The target is an antitoxin Xre/MbcA/ParS-like toxin-binding domain-containing protein from Pseudomonadota.

Target sequence: MQKLYDRLGLPKAHYRMHQAVLAGLPVTLAADLAHELGLPRTQVARWVGTSFRHAVMSVRAGEVFCRLVETLDVLLVLHEGDLDGALRWLTSPVLTLASDRPIDLLATEPGRRAVLQVIHALDHGLPV

Starting minibinder sequence: MSEEERRLYREVMEALEKGARALEEGRDPSSEALIEAARKIEEYLAKYDPERLNRIKEAHRRINPDDPYSSPRFLKRLLIEYGR

The predicted pose of the binder on its target:
């Protein structure tokens, strides 16, 4: 399954992605992501902290956008390609995250690390 | 909610909290702790929310049609779907 990251046409090199975020990611990437997820684009804009009134995302919104796309790709692996299941997990309170929603934890890098720790434990904790 | 249901729900929460404590300490939960949590979730849902258990089983069959409900993959599905 092709990564969501690649389908959005994002730079493969982390350094180039860093440069793109500093330059301001086009807000149309949030619309493209919403299309890929089958969601209203205003919902994705709210998650990221951007608005279609602007041409580009703030650096902060761009960082959230990157964390969101990368987390979704990892989450889709955990969910074996079940996009609806992945989105429900992302937007539901998760008991092992103090009943916070993973989507809200992506607002910061430590929050993303906490989300990835839970995904890692679920993905690797039981023999398959 | 009856006292039996409250007790079993509490047992599920305690099992999940052991996993959460390991994560807070920077460790992965043991396989044994995850299996225990999944089994308690299964027992609780079978008694008190069988429709939710059936939905989890259907999701599992859709993705893994020949995999038994005793398998580690199904236990993982229980942890994913219930823990949210």
């Amino acid at each position: 399954m092709q990564k969501l990251y690649d389908r959005l046409g994002l730079p493969k090199a982390h350094y180039r992605m860093h440069q793109a975020v500093l330059a301001g990611l086009p807000v149309t990437l949030a619309a493209d992501l919403a299309h890929e997820l089958g969601l209203p684009r205003t919902q994705v804009a709210r998650w990221v902290g951007t608005s279609f009134r602007h041409a580009v995302m703030s650096v902060r919104a761009g960082e959230v956008f990157c964390r969101l796309v990368e987390t979704l790709d990892v989450l889709l692996v955990l969910h074996e390609g079940d996009l609806d299941g992945a989105l429900r997990w992302l937007t539901s309170p998760v008991l092992t995250l103090a009943s916070d929603r993973p989507i809200d934890l992506l607002a910061t890098e430590p929050g993303r690390r906490a989300v990835l720790q839970v995904i890692h434990a679920l993905d690797h904790g039981l023999p398959v | 909610m009856s006292e039996e249901e409250r007790r079993l729900y509490r047992e599920v929460m305690e099992a999940l909290e052991k996993g959460a404590r390991a994560l807070e300490e920077g460790r992965d939960p043991s396989s044994e702790a995850l299996i225990e949590a999944a089994r308690k979730i299964e027992e609780y849902l079978a008694k008190y929310d069988p429709e939710r258990l059936n939905r989890i089983k259907e999701a599992h069959r859709r993705i893994n049609p020949d995999d038994p409900y005793s398998s580690p993959r199904f236990l993982k599905r229980l942890l994913i779907e219930y823990g949210r």

All structures and effects on binding described here are computed predictions, with no laboratory measurement behind them.

## Trial 1: R84V

R84V scores above the starting design and becomes the baseline, the design that later mutations build on and are compared with. The binder's terminal Arg84 lies against target Arg88, Trp89 and Ser92, bringing positive charges together. Valine only grazes a largely hydrophobic patch that includes target Val94, Thr96 and Leu122, so relief of repulsion probably matters more than new packing.

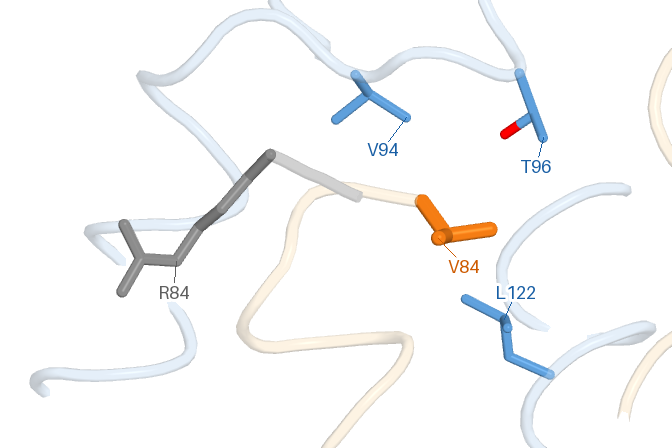
R84V, with the old binder laid onto the new pose, shows the old side chain in gray, the new in orange, and target Val94, Thr96 and Leu122 in blue. These views use one predicted model apiece and draw its polar contacts as dashes; a bond that most other predictions lack is treated as absent in the text.

## Trial 2: Y82I

Y82I scores about level with the baseline and is not kept. In binder helix 4, Tyr82 rests on target Leu95, whereas isoleucine finds no steady partner. Binder Tyr9 and Met13 pick up contact with that leucine, which may compensate.

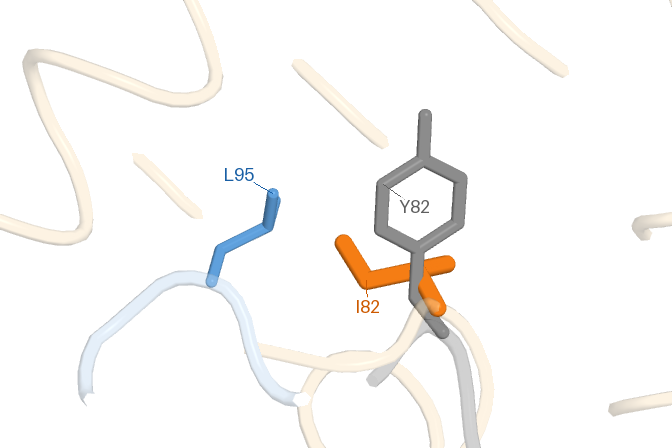
Y82I is shown with target Leu95.

## Trial 3: P72Y+V84T

Together, P72Y+V84T score below the baseline. Binder Pro72, which sits against target Pro127, becomes a bulky aromatic residue, while the terminal valine becomes more polar. The pair yields no reliable pose, so the new contacts are unknown and neither mutation can be singled out.

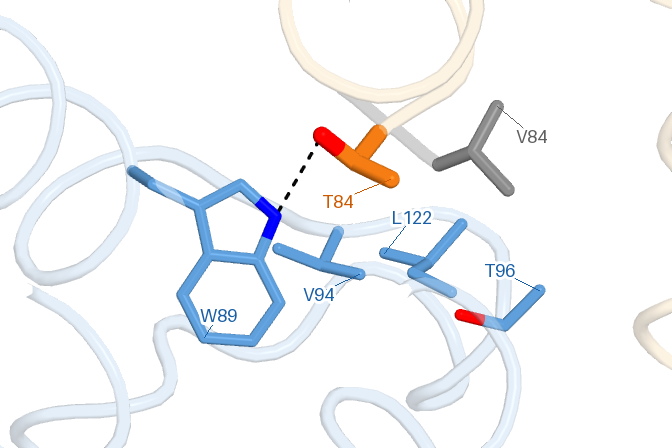
V84T is shown with target Trp89, Val94, Thr96 and Leu122.

## Trial 4: P29E

With P29E, the design scores below the baseline. Pro29, in a binder loop, lies against target Ala121, and glutamate holds no lasting contact. A compact, nonpolar ring plausibly suits alanine's methyl group better than a flexible, charged chain does, and it may also stiffen the loop.

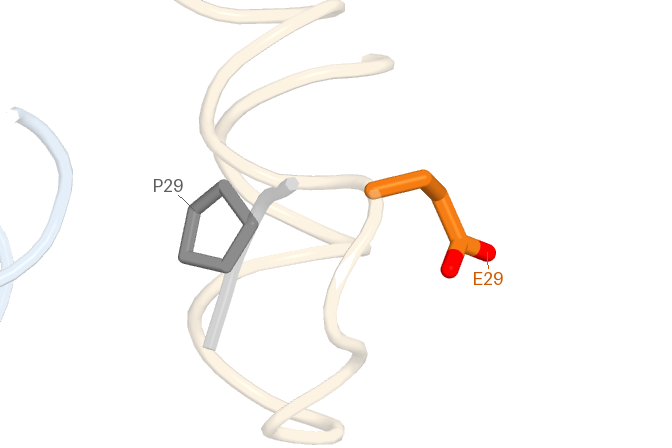
P29E is shown with the old binder laid onto the new pose.

## Trial 5: G26S

G26S scores below the baseline. Binder Gly26 only brushes target Gln117, and serine makes no consistent contact, so the interface explains little. Glycine can adopt backbone angles that strain other residues, and this loop may need that freedom.

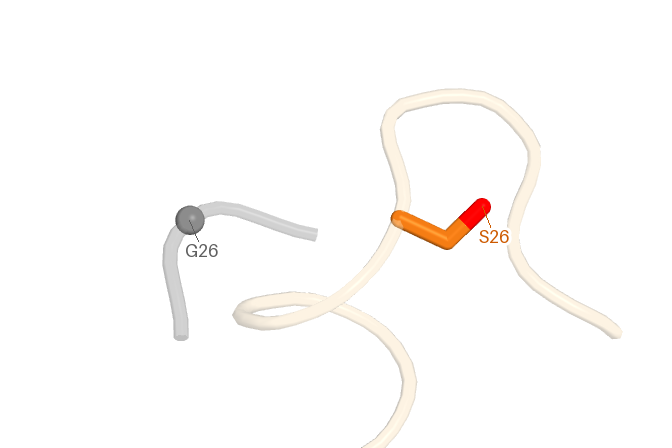
G26S is shown with the old binder superimposed on the new pose.

## Trial 6: I63L+L79R

The pair I63L+L79R scores far below the baseline. Beforehand, Ile63 in binder helix 3 touches target Asp82, and Leu79 in binder helix 4 meets target Leu122. Afterward, the binder cannot be placed with confidence. Putting a charge against leucine looks more disruptive than exchanging leucine isomers, but the trial does not separate the two.

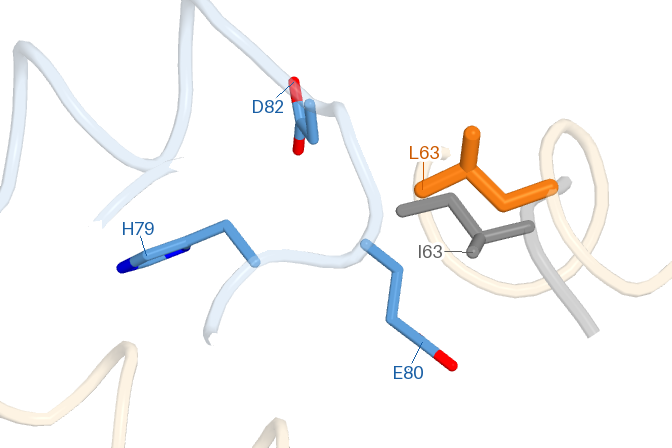
I63L is shown with target His79, Glu80 and Asp82.

## Trial 7: P72G

P72G scores roughly even with the baseline, which keeps its proline. Binder Pro72 packs against target Pro127, while glycine just skims target Leu126 and Pro127. Removing the ring costs little, suggesting that this contact contributes little to predicted binding.

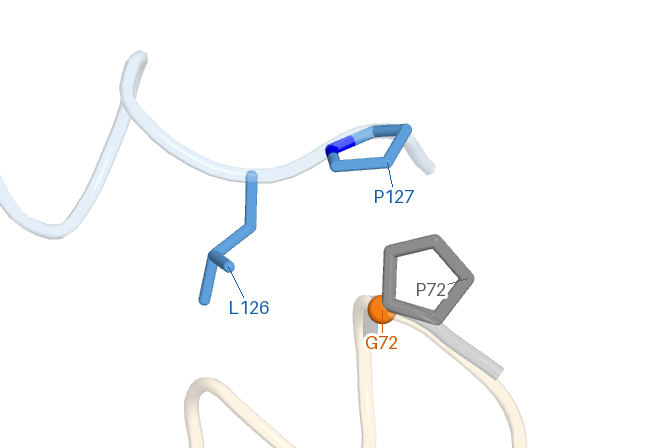
P72G is shown with target Leu126 and Pro127.

## Trial 8: D28M+K76R

D28M+K76R scores far above the baseline, and both mutations are carried forward. In the binder loop, Asp28 hardly reaches target His120 and Ala121, whereas Met28 settles against target Ala121 and His124. Methionine is long and nonpolar, so it can cover such a surface without the cost of stripping water from a charge.

On binder helix 4, Lys76 already contacts target Leu78 and Leu122 and forms a salt bridge with target Asp123. Arg76 keeps these and adds packing on target Val128 and a salt bridge to target Glu80, as its broad guanidinium group can engage several partners. Either mutation, or both, could account for the gain.

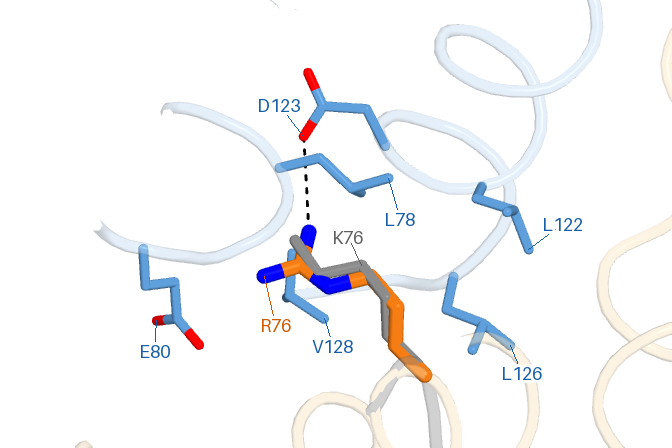
K76R is shown with target Leu78, Glu80, Leu122, Asp123, Leu126 and Val128.

## Trial 9: L79Y

L79Y scores far below the new baseline. Tyrosine still meets target Leu122, but the surrounding contacts shift. Although some are gained, binder Ile63, Arg76 and Tyr82 lose their packing on target Glu80, Val128 and Leu95, respectively. The site probably prefers a nonpolar side chain of leucine's size, which also fits the result for the pair containing L79R.

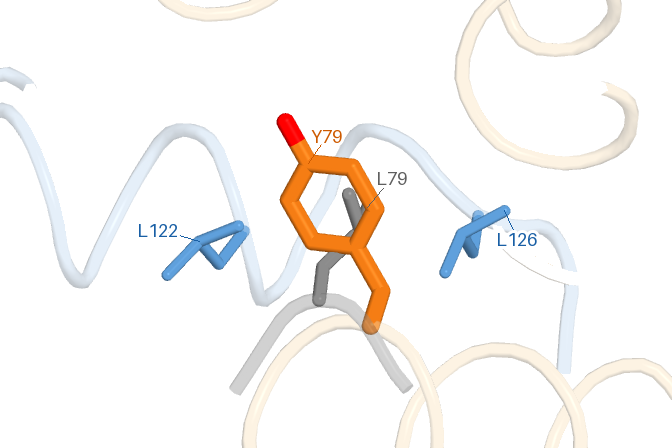
L79Y is shown with target Leu122 and Leu126.

## Trial 10: R73H

The R73H variant scores below the baseline. Arg73, on binder helix 4, lies along target Glu80 and forms a salt bridge with it. Histidine, shorter and mostly neutral, touches target Val128 instead. The lost charge pair is the likely cost, perhaps compounded by reduced packing from binder Arg76.

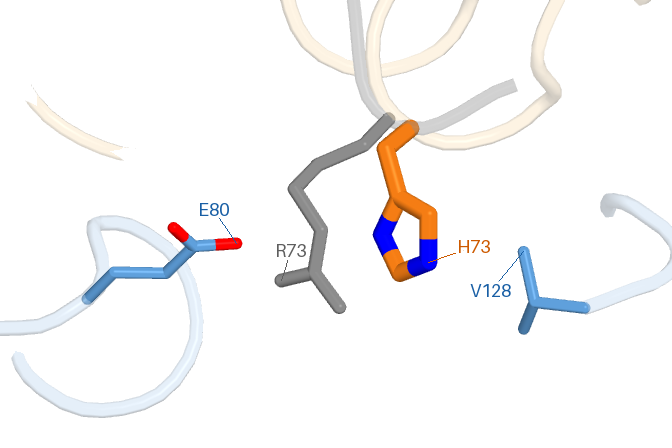
R73H is shown with target Glu80 and Val128.

## Trial 11: V84T

On its own, V84T scores below the baseline. Either residue at the binder's terminus makes a backbone hydrogen bond to target Thr96, so that contact does not explain the difference. Threonine replaces a methyl group with a hydroxyl, and the nearby hydrophobic surface may favor valine, as it seems to over arginine.

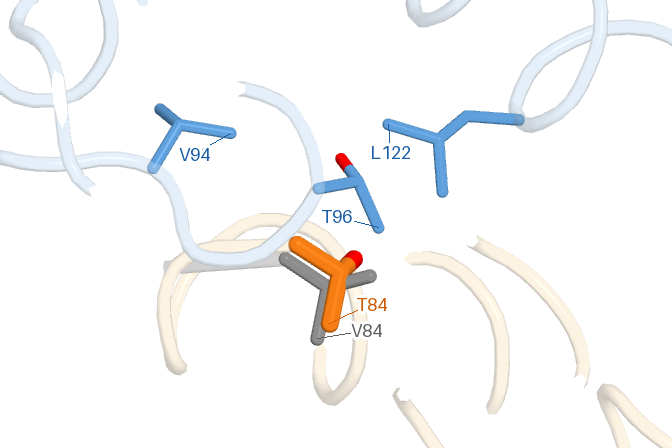
V84T is shown with target Val94, Thr96 and Leu122.

## Trial 12: L16R

L16R scores far below the baseline. Leu16, in binder helix 1, makes only glancing contact with target Leu95. Arginine reaches it more fully, but binder Tyr82 loses its hold on the same residue. A long, charged side chain may crowd this nonpolar spot, so closer contact need not mean a better fit.

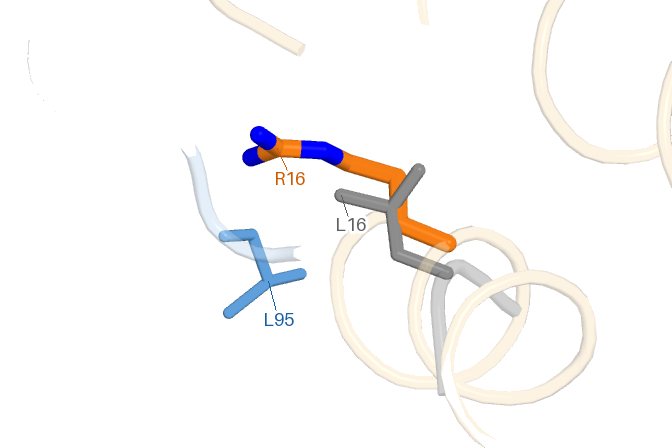
L16R is shown with target Leu95.

## Trial 13: P29Y+E81W

Combined, P29Y+E81W score far below the baseline. In the baseline, binder Pro29 rests on target Ala121, and Glu81 in binder helix 4 forms a salt bridge with target Arg88. With large aromatics at both positions, no dependable pose emerges. A reshaped loop, the missing charge or sheer bulk could be responsible.

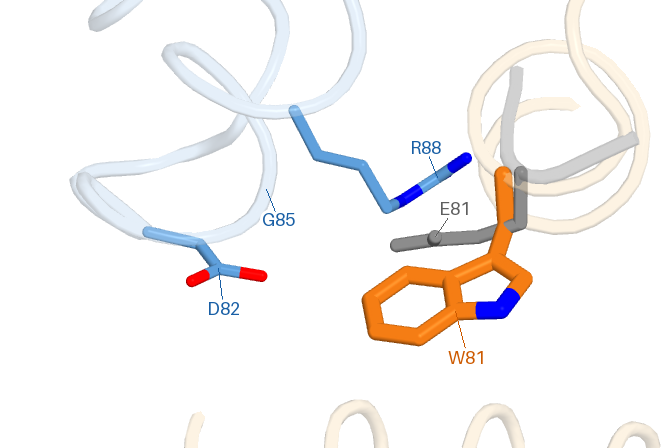
E81W is shown with target Asp82, Gly85 and Arg88.

## Trial 14: E81Q

E81Q scores below the baseline. Binder Glu81 has mixed surroundings, pairing with target Arg88 while sitting near the negative target Asp82. Glutamine has nearly the same shape without the charge, and only lightly touches either. The attraction apparently outweighs the repulsion.

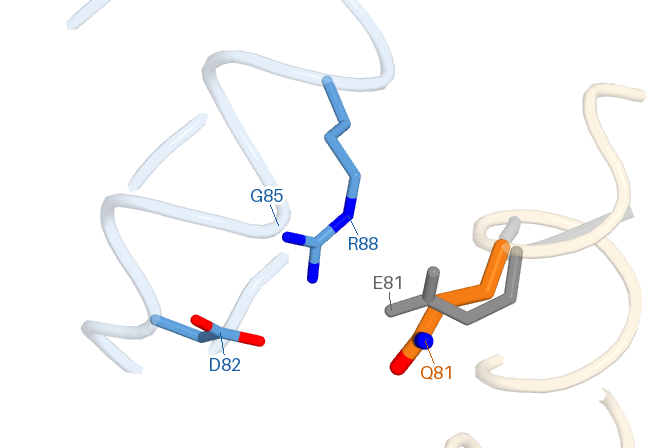
E81Q is shown with target Asp82, Gly85 and Arg88.

## Trial 15: L16Y

With L16Y, the design scores far below the baseline. Like arginine, tyrosine turns a faint contact with target Leu95 into real packing, and binder Tyr82 again loses that partner. Since tyrosine is uncharged, excess size is the more plausible shared cause. The lost contact may be only a symptom, because Y82I gives it up at no clear cost.

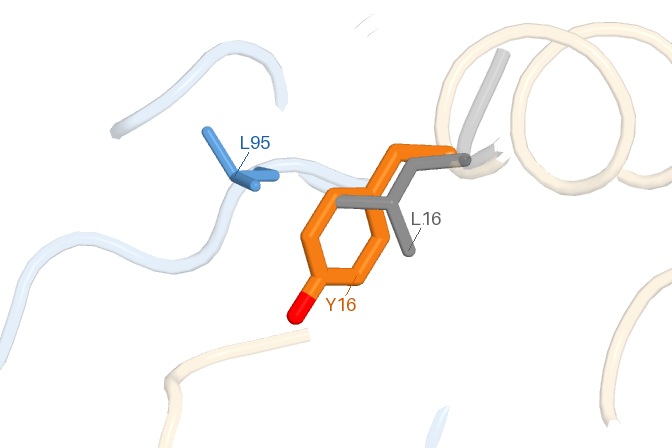
L16Y is shown with target Leu95.

## Trial 16: I63H+P72D

I63H+P72D scores far below the baseline. Binder Ile63 touches target Glu80 and Asp82, and histidine retains only the latter. Binder position 72 shifts from target Pro127 and Val128 to Leu126 and Pro127, while binder Met28 loses target His124. Aspartate may be a poor match for the target's nonpolar tail, though the histidine could also be to blame.

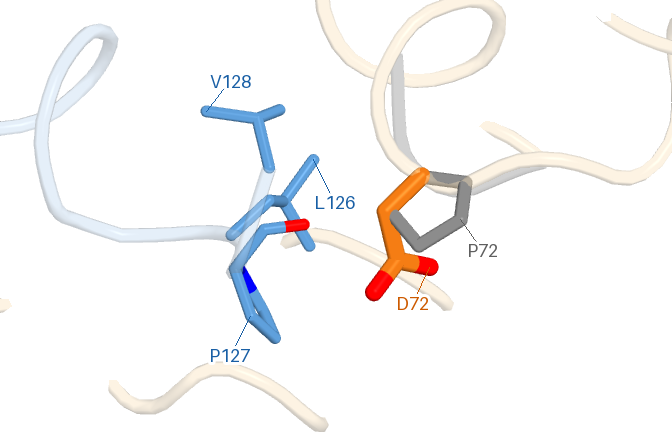
P72D is shown with target Leu126, Pro127 and Val128.

## Trial 17: G19I

G19I scores above the baseline and is kept. Gly19, in binder helix 1, has no stable target contact, while isoleucine reaches target Thr96. Binder Leu16 now packs against target Leu95, although binder Ser31 loses its hydrogen bond to the backbone of target Gly125. Isoleucine probably fills an empty space, and replacing glycine may also steady the helix.

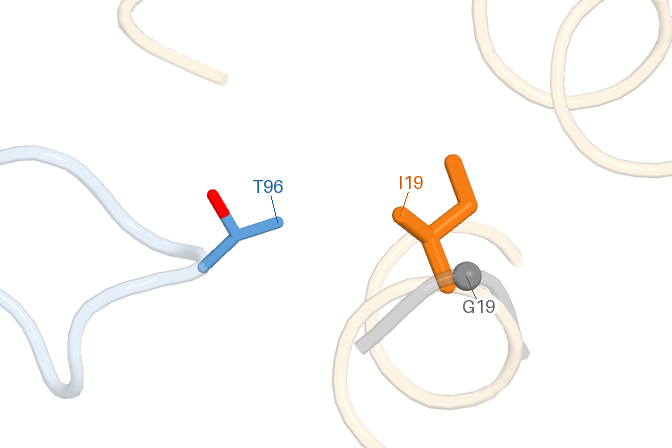
G19I is shown with target Thr96.

## What the predictions favor

The best design carries G19I+D28M+K76R+R84V, scores far above the start and has a confidently predicted interface.

Final sequence: MSEEERRLYREVMEALEKIARALEEGRMPSSEALIEAARKIEEYLAKYDPERLNRIKEAHRRINPDDPYSSPRFLRRLLIEYGV

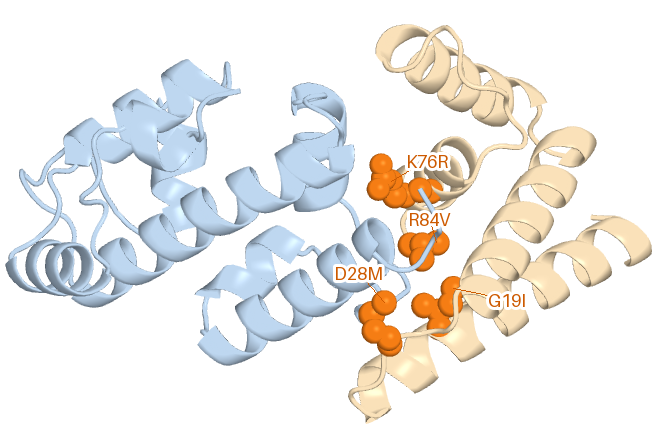
The final complex is shown with the target in pale blue, the binder in pale orange and the side chains that differ from the start as orange spheres.

Binder helix 4 carries much of the modelled interface, and here the predictions favor complementary charges. Binder Arg73, Arg76 and Arg77 face the acidic patch of target Glu80, Asp82 and Asp123, while binder Glu81 pairs with target Arg88. Single mutations support the charges at binder positions 73 and 81; Arg76 is tested only alongside Met28, and Arg77 is untested.

Elsewhere, the predictions favor nonpolar side chains of fitting size. Binder Leu79 meets target Leu122, binder Leu16 and Ile19 cover target Leu95 and Thr96, and binder Met28 and Pro29 lie against the target helix around Ala121. Valine is preferred at binder position 84 and glycine at 26, while position 72 tolerates glycine and 82 tolerates isoleucine.

On the binder, the predictions argue against bulkier residues at 16 or 79, glutamate at 29, a polar or positive side chain at 84, and removing the charge at 73 or 81.